Designing a nanobody against an Lrp/AsnC family regulator

The target is an Lrp/AsnC family transcriptional regulator from an unclassified Novosphingobium.

Target sequence: MARHKRLEKLGVITGYRTEIALALIRPSIRVMIEMRLARHSTDDFRHLEMLLREDNRVLEAAEISGKMDYYASLCLRDMNELRDFIDNLTGKAPVIEAVNSFVVLHMAKSPIVPPLE

Starting nanobody, numbered sequentially along the chain: QVQLQESGGGLVQPGGSLRLSCAASGRIDDVRWASWFRQAPGKEREFVAVANWAFGETFYADSVQGRFTVSRDDAKNTVYLQMNSLKPEDTAVYYCAILIRLNALRWRSYWGQGTQVTVSS

Co-folded model of the target and the binder:
Amino acid sequence: MARHKRLEKLGVITGYRTEIALALIRPSIRVMIEMRLARHSTDDFRHLEMLLREDNRVLEAAEISGKMDYYASLCLRDMNELRDFIDNLTGKAPVIEAVNSFVVLHMAKSPIVPPLE
Amino acid sequence: QVQLQESGGGLVQPGGSLRLSCAASGRIDDVRWASWFRQAPGKEREFVAVANWAFGETFYADSVQGRFTVSRDDAKNTVYLQMNSLKPEDTAVYYCAILIRLNALRWRSYWGQGTQVTVSS
């Protein structure tokens, strides 16, 4: 019961107040990254997913089709933090053989958290 | 533009030792990680060891922990893999790789051609 109410409350608050507070107090950048792995074993994907899931700066992550294997969306302070994030990630997951990153210049639409109840 | 030259492979008896070397040259201004992978016949390439280029922090696969040591010579841009207590299951082609930060937004690995290690009686 408490989990459902917390999730519903976070969805509403995050969608509006969090965006305003971050813009006024601490500048941040949104960065999308795509990664290619040197091989495609189930264990390598599970390890990468664990690393991404446990980092609060990762807003979403998914396996994708195409030339790259994995995608993540990040909220970071600046380009120095991007460097540090990728350095740490690639050290913990050496199977990553390529990373491309894309700084969001303008967010045309923000995700809407669906109602949980 | 990035060249990796591996050496030190060969035939060795079980329990023996080998040291692999991987010399990096070319456009290597911002190397982040150096790593070793291996591929046994009929198997997928697997991780062996990795070292941070700047700080020397290292990580190992469970199968080689305590037997293999990765090290780096900063002045020579060379990574080593010391392999001790070798077992027949260590038989594989060993590949050196380095991850380079190409610019503020892009990272890429470069690979050597591989060196054969054979452990047999």
């Amino acid at each position: 019961m408490a989990r459902h109410k917390r999730l519903e409350k976070l969805g509403v608050i995050t969608g509006y107040r969090t965006e305003i507070a971050l813009a006024l107090i601490r500048p941040s950048i949104r960065v999308m990254i795509e990664m290619r792995l040197a091989r495609h074993s189930t264990d390598d994907f599970r390890h990468l997913e664990m690393l991404l899931r446990e980092d609060n700066r990762v807003l979403e992550a998914a396996e994708i089709s195409g030339k790259m294997d994995y995608y993540a969306s990040l909220c970071l302070r600046d380009m120095n933090e991007l460097r540090d994030f990728i350095d740490n990630l690639t050290g913990k997951a050496p199977v990553i053989e390529a990373v491309n990153s894309f700084v969001v210049l303008h967010m045309a639409k923000s995700p809407i958290v669906p109602p949980l109840e | 533009q990035v060249q990796l030259q591996e050496s030190g492979g060969g035939l060795v008896q079980p329990g023996g030792s080998l040291r692999l070397s991987c010399a990096a040259s070319g456009r290597i201004d911002d190397v982040r990680w150096a790593s070793w992978f291996r591929q046994a016949p009929g198997k997928e390439r697997e991780f062996v060891a990795v070292a941070n280029w700047a700080f020397g922090e290292t990580f190992y696969a469970d199968s080689v922990q305590g037997r293999f040591t990765v090290s780096r010579d900063d002045a020579k841009n060379t990574v080593y893999l010391q392999m001790n207590s070798l077992k027949p299951e260590d038989t594989a082609v060993y590949y050196c790789a380095i991850l380079i930060r190409l610019n503020a937004l892009r990272w890429r690995s470069y690979w050597g051609q591989g060196t054969q290690v054979t452990v047999s009686s």

All structures and changes in binding are computed, and none has been confirmed by experiment.

1. Problem: Is the binder's V50F mutant expected to keep, gain or lose binding? Solution: It is likely to lose a great deal. V50, in CDR2, rests against target P94, as do binder F37 and F47. The mutant yields no reliable bound structure, perhaps because another ring overcrowds this hydrophobic cluster. The starting sequence remains the working design.

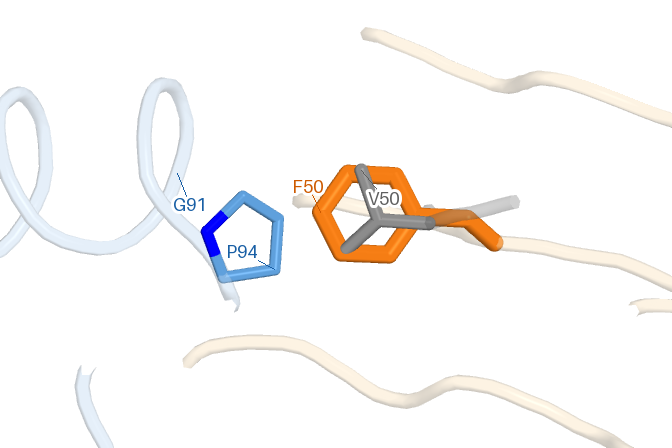
V50F is shown beside target G91 and P94, with the old side chain gray, the new one orange and target residues blue. In every panel, a dashed line is a polar contact in that particular model; some don't hold up in repeat predictions, and the text doesn't count them.

2. Problem: Is L99M/R108Y, in CDR3, an upgrade? Solution: No, it is a large predicted downgrade. Methionine keeps leucine's contact with target T90 and adds E97. Tyrosine still lies against target A98 and hydrogen-bonds to target R36, removing a like-charge pairing, but gives up arginine's bond to target N100. These plausible contacts do not explain so large a loss, and neither replacement is kept.

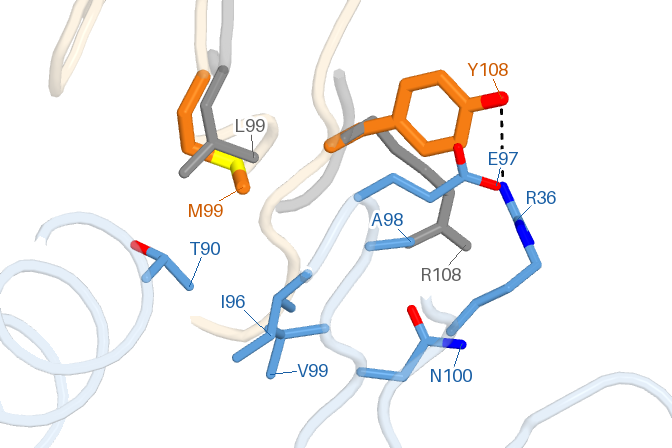
L99M/R108Y is shown with target R36, T90, E97, A98 and N100.

3. Problem: Would R106S likely compromise the binder's hold? Solution: Yes, the hold probably weakens. At this CDR3 position, arginine and serine both merely graze target V99 and N100, so the contacts offer no explanation. R106 stays.

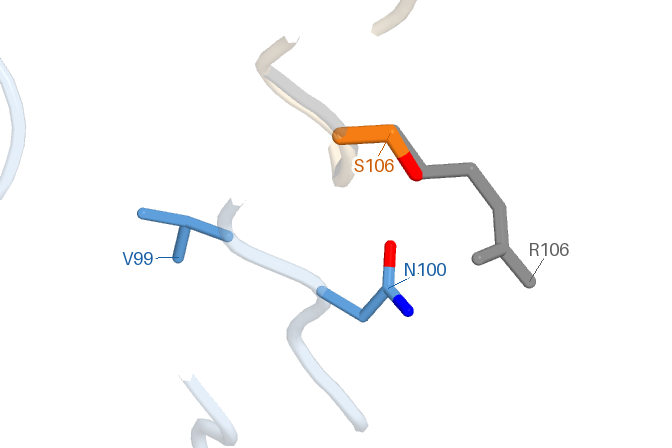
R106S is shown beside target V99 and N100.

4. Problem: Does L99I/R108N make the binder less sticky toward the target? Solution: Yes, it is predicted to be less sticky. Isoleucine meets target T90 as leucine does. The short asparagine bonds to target R36 but loses A98 and N100, while binder V50 slips off target P94. Arginine's reach may matter more than its nearness to another positive charge, though position 108 is not tested alone. Both replacements are dropped.

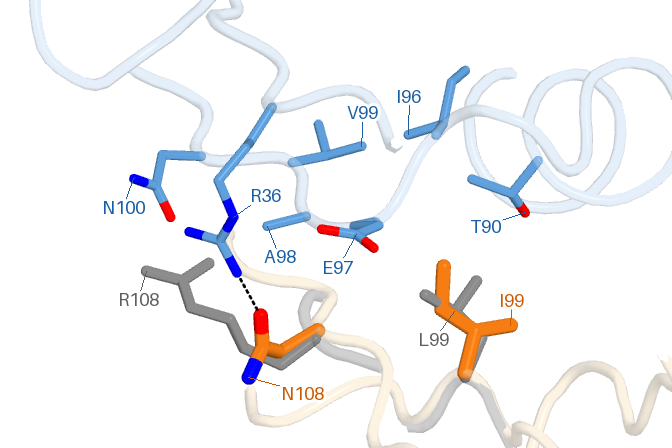
L99I/R108N is shown with target R36, T90, A98 and N100.

5. Problem: Does W33N, in CDR1, cost us anything in binding? Solution: No, it gains predicted binding. Tryptophan covers target D87, T90 and G91, with hydrogen bonds to the first two. Asparagine instead bonds to both the side chain and backbone of T90. CDR2 also engages: binder N52 bonds to the target's D87 backbone and touches G91, while binder A54 settles against D87. A compact polar residue may leave room for that loop to approach the target helix. W33N joins the working design.

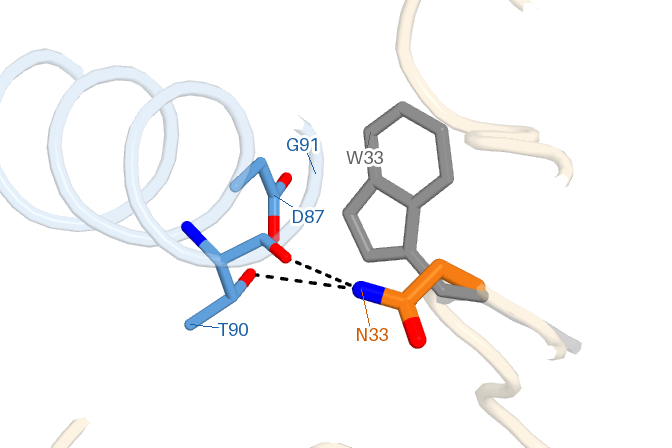
W33N is shown beside target D87, T90 and G91.

6. Problem: True or false: N33T/V50I would outperform the working design. Solution: False, the two are predicted to bind about equally. Threonine loses the bonds to target T90 and only brushes G91, while isoleucine holds target P94 and extends to G91. Binder R108 also loses its bonds to target V99 and N100. Extra packing may offset these losses, or the bonds may be individually dispensable. N33 and V50 stay.

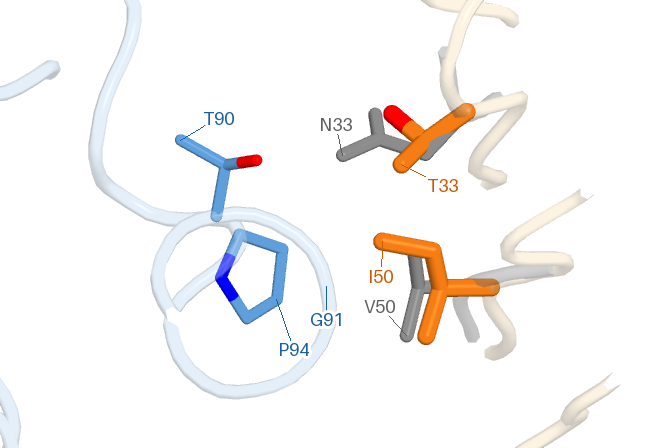
N33T/V50I is shown with target T90, G91 and P94.

7. Problem: Should we expect S35D to keep, gain or lose binding? Solution: A large loss is likely. Both serine and aspartate, in CDR1, make only slight contact with target P94, and binder R108 loses its bond to the target's V99 backbone. The contacts explain little, but a charge shielded from water beside a nonpolar proline could be costly. S35 is retained.

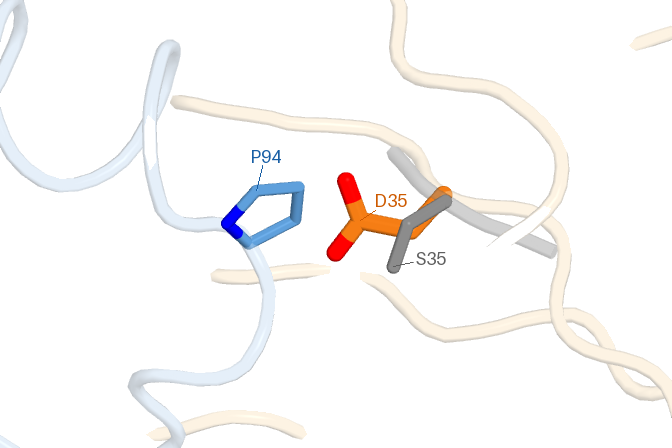
S35D is shown beside target P94.

8. Problem: Is N33P/F59R an upgrade? Solution: No, the prediction is a steep downgrade. Proline touches target G91 but cannot donate asparagine's hydrogen bonds to T90. In CDR2, arginine gives up phenylalanine's packing against target K92 and only skims H47, K92 and P94. Binder A54 and F55 also lose contact with target D87 and D84, respectively. A constrained backbone or a positive charge near lysine could be responsible, and neither replacement is kept.

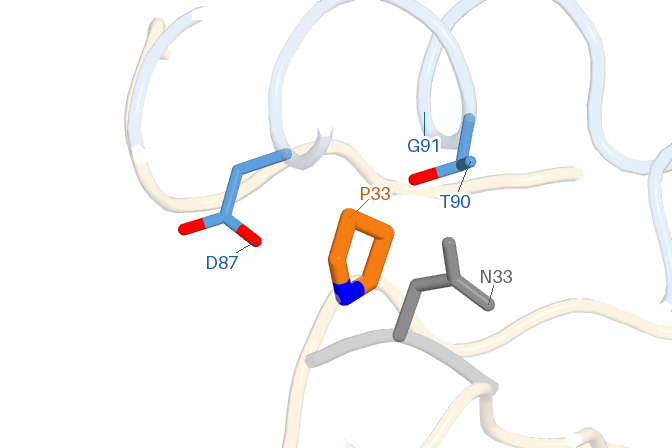
N33P is shown beside target D87, T90 and G91.

9. Problem: Would A54G/R101G likely loosen the binder's grip? Solution: Unlikely; the modelled grip stays about the same. G54 retains just a trace of alanine's contact with target D87, and binder N52 loses its bond there. In CDR3, G101 no longer meets target R83, removing both packing and a like-charge pairing. Relief from repulsion may balance the lost contacts. The working design is unchanged.

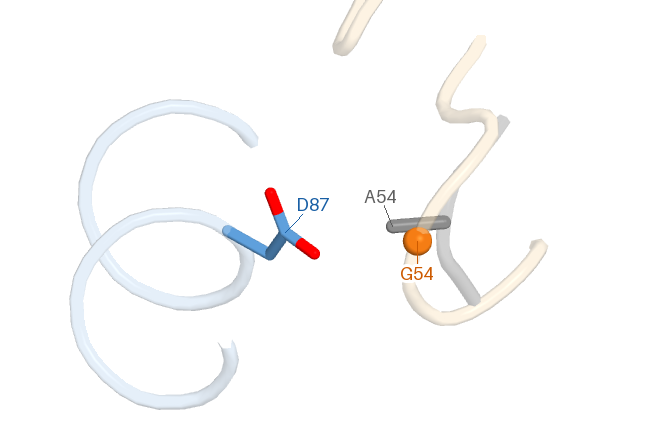
A54G is shown beside target D87.

10. Problem: With N33Q/W107G, does the binder become less sticky? Solution: Yes, far less sticky in the prediction, with no dependable bound arrangement. In the working design, N33 bonds to target T90, while W107 in CDR3 lies against target I86 and V99 and pairs backbones with V99. Glycine removes that large hydrophobic surface, a plausible cause, although the longer glutamine may contribute. Both are discarded.

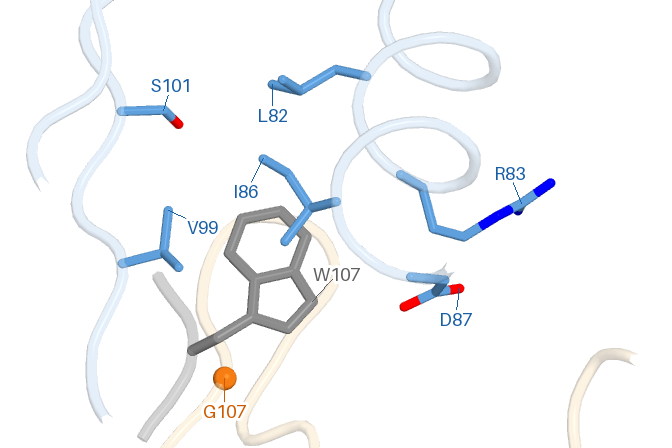
W107G is laid onto the earlier design's pose, with target L82, R83, I86, D87, V99 and S101.

11. Problem: Does F55Y/W107F cost us any binding? Solution: Yes, a great deal of predicted binding is lost. F55, in CDR2, lies across target D84, D87 and N88; tyrosine keeps the last two contacts and bonds to the D84 backbone. F107 preserves tryptophan's packing with target I86 and V99 and the backbone pairing, though binder R108 loses its V99 bond. With so much preserved, the cause is unclear, but the smaller ring may fill its site less well. F55 and W107 stay.

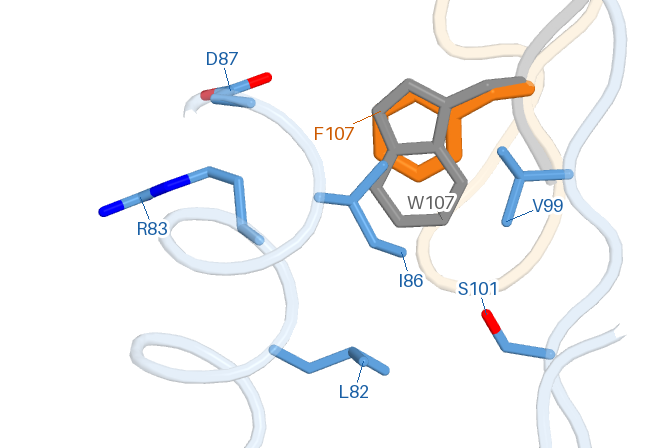
W107F is shown with target L82, R83, I86, D87, V99 and S101.

12. Problem: True or false: F59Y/R106K would bind better than the working design. Solution: False, the computed result is roughly a tie. Tyrosine rests against target K92 as phenylalanine does, and lysine stays at the fringe of target V99 and N100. Similar chemistry and unchanged contacts fit this result. Neither replacement is adopted.

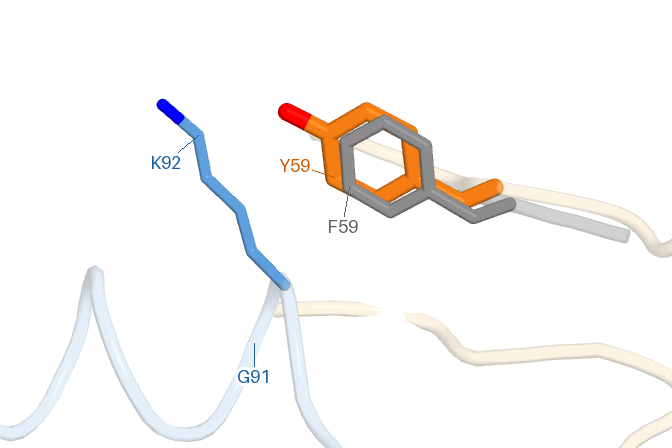
F59Y is shown beside target G91 and K92.

13. Problem: Is N33M/F59W expected to keep, gain or lose binding? Solution: It is likely to lose heavily. Methionine trades the hydrogen bonds to target T90 for packing against T90 and P94. Tryptophan keeps target K92, adds P94 and bonds to the G91 backbone. Two larger side chains converging on the proline may strain the fit despite the added contacts. N33 and F59 remain.

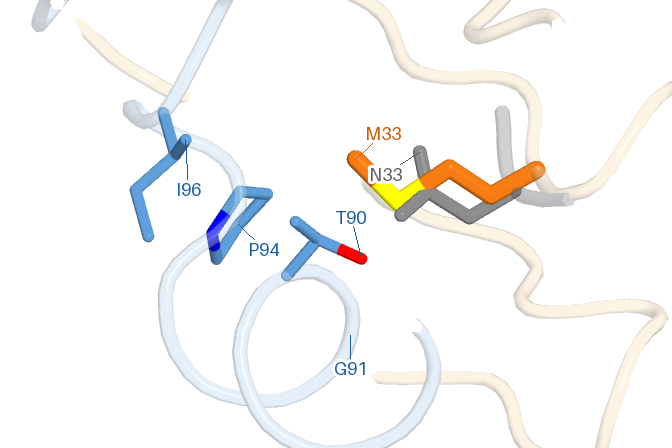
N33M is shown with target T90, G91, P94 and I96.

14. Problem: Is F55G/L99R an upgrade? Solution: No, it is a major downgrade in predicted binding. Glycine gives up the ring's contacts with target D84, D87 and N88. Arginine keeps target T90 and reaches P94, bonding to its backbone, but binder V50 loses P94, and binder N33 and N52 each lose a bond to the target backbone. The missing ring, a charge entering the hydrophobic cluster, or both may be to blame. Neither is carried forward.

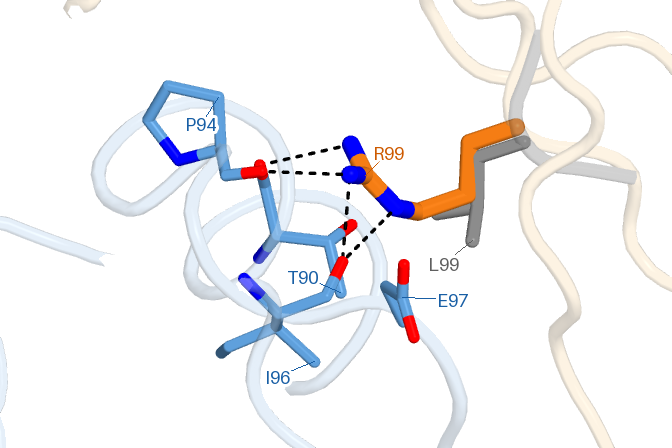
L99R is shown with target T90, P94, I96 and E97.

15. Problem: Would G56D/L99M likely compromise the binder's hold? Solution: Unlikely; the hold would probably tighten. Position 56, in CDR2, has no lasting target contact as either glycine or aspartate. Methionine spans target T90 and E97, where leucine meets only T90, although binder N33 loses its bond to the T90 backbone. The flexible chain may fit better, but an indirect effect of D56 is also possible. Both enter the working design. The presence of L99M here points toward R108Y as the likelier problem in mutant 2.

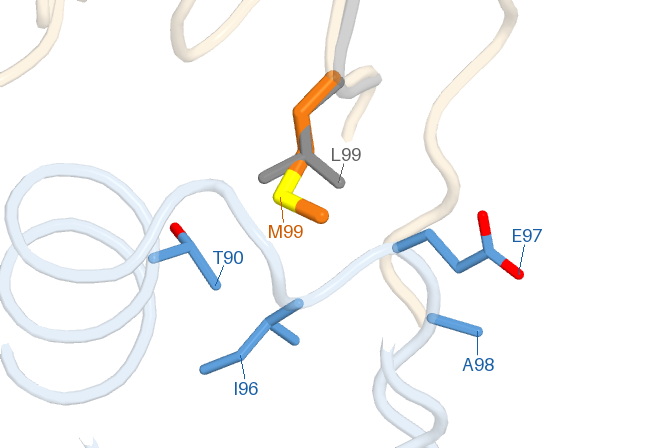
L99M is shown with target T90, I96, E97 and A98.

16. Problem: Does R106S make the current working design less sticky? Solution: No, it is predicted to be about equally sticky. Again, both side chains just brush target V99 and N100. The same replacement brings a predicted loss in mutant 3, so its effect may depend on the surrounding sequence in a way the contacts do not reveal. R106 stays.

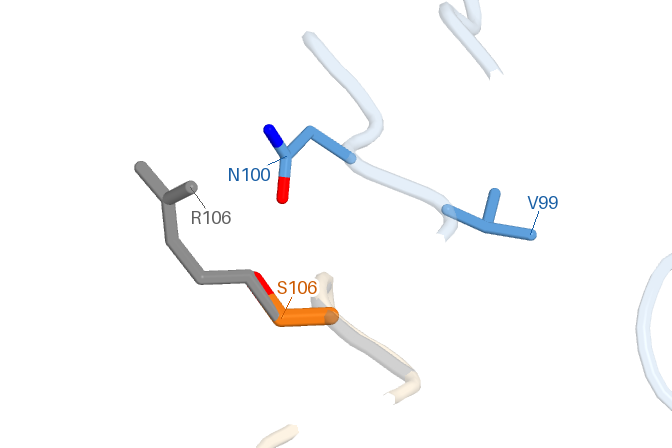
R106S is shown next to target V99 and N100.

17. Problem: Does V50F/L105V cost us anything in binding? Solution: Yes, the predicted cost is large, and no trustworthy bound structure emerges. V50 normally contacts target P94, while L105 in CDR3 lies against target S101 and bonds to it through the backbone. V50F alone has the same effect in mutant 1, so it may suffice here, leaving the effect of L105V unknown. Both are dropped.

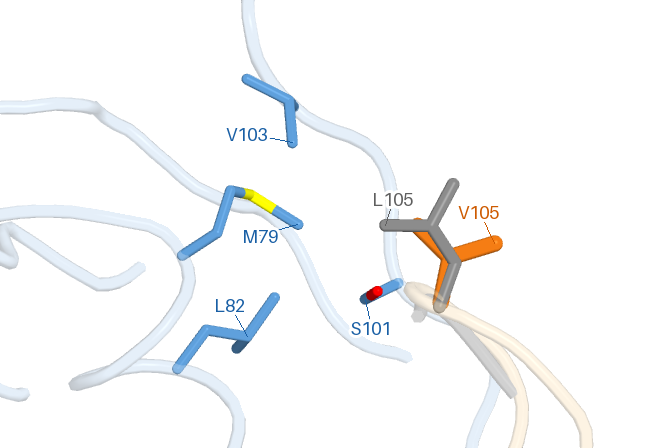
L105V is shown with target M79, L82, S101 and V103.

The best design overall is mutant 15, carrying W33N/G56D/L99M. It is predicted to bind far better than the start, with a confidently modelled interface.

Final sequence: QVQLQESGGGLVQPGGSLRLSCAASGRIDDVRNASWFRQAPGKEREFVAVANWAFDETFYADSVQGRFTVSRDDAKNTVYLQMNSLKPEDTAVYYCAIMIRLNALRWRSYWGQGTQVTVSS

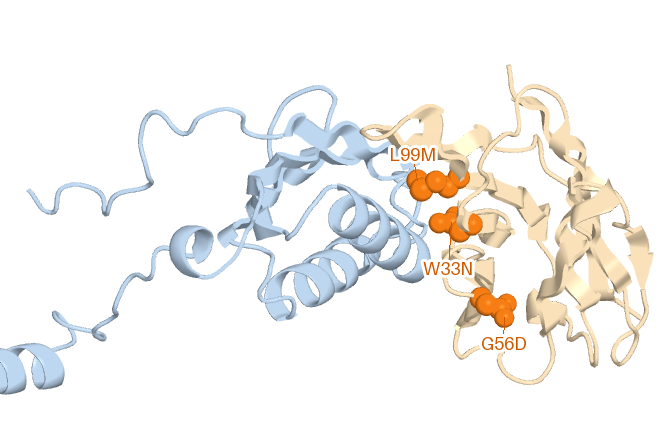
The final complex is shown with the target pale blue, the binder pale orange and the side chains that differ from the start as orange spheres.

What does this target want? The predictions favor a CDR3 that runs along the target strand from E97 to S101, pairing backbones through binder L105, W107 and S109. They favor keeping the large W107 ring against target I86 and V99, and the long R108 beside target A98 and N100, although both positions are tested only in double mutants. Methionine at binder 99, accompanied by D56, suits the stretch between target T90 and E97.

Along the target helix, the predictions favor a compact polar residue at binder 33, with asparagine bonding to target T90 and apparently making room for CDR2. The best design also has a salt bridge from binder R32 to target D87, and binder F55 lying across target D84, D87 and N88. Nearby, phenylalanine or tyrosine at binder 59 suits target K92.

Around target P94, the predictions favor a modest aliphatic side chain at binder 50, alongside binder F37 and F47, and the small neutral serine at binder 35. They argue against a phenylalanine at 50, an aspartate at 35 and, less certainly, extra bulk or charge reaching that proline from positions 33, 59 or 99. Binder 54, 101 and 106 appear more forgiving, depending on context. Added contacts alone are a poor guide, since several mutants gain them while losing predicted binding.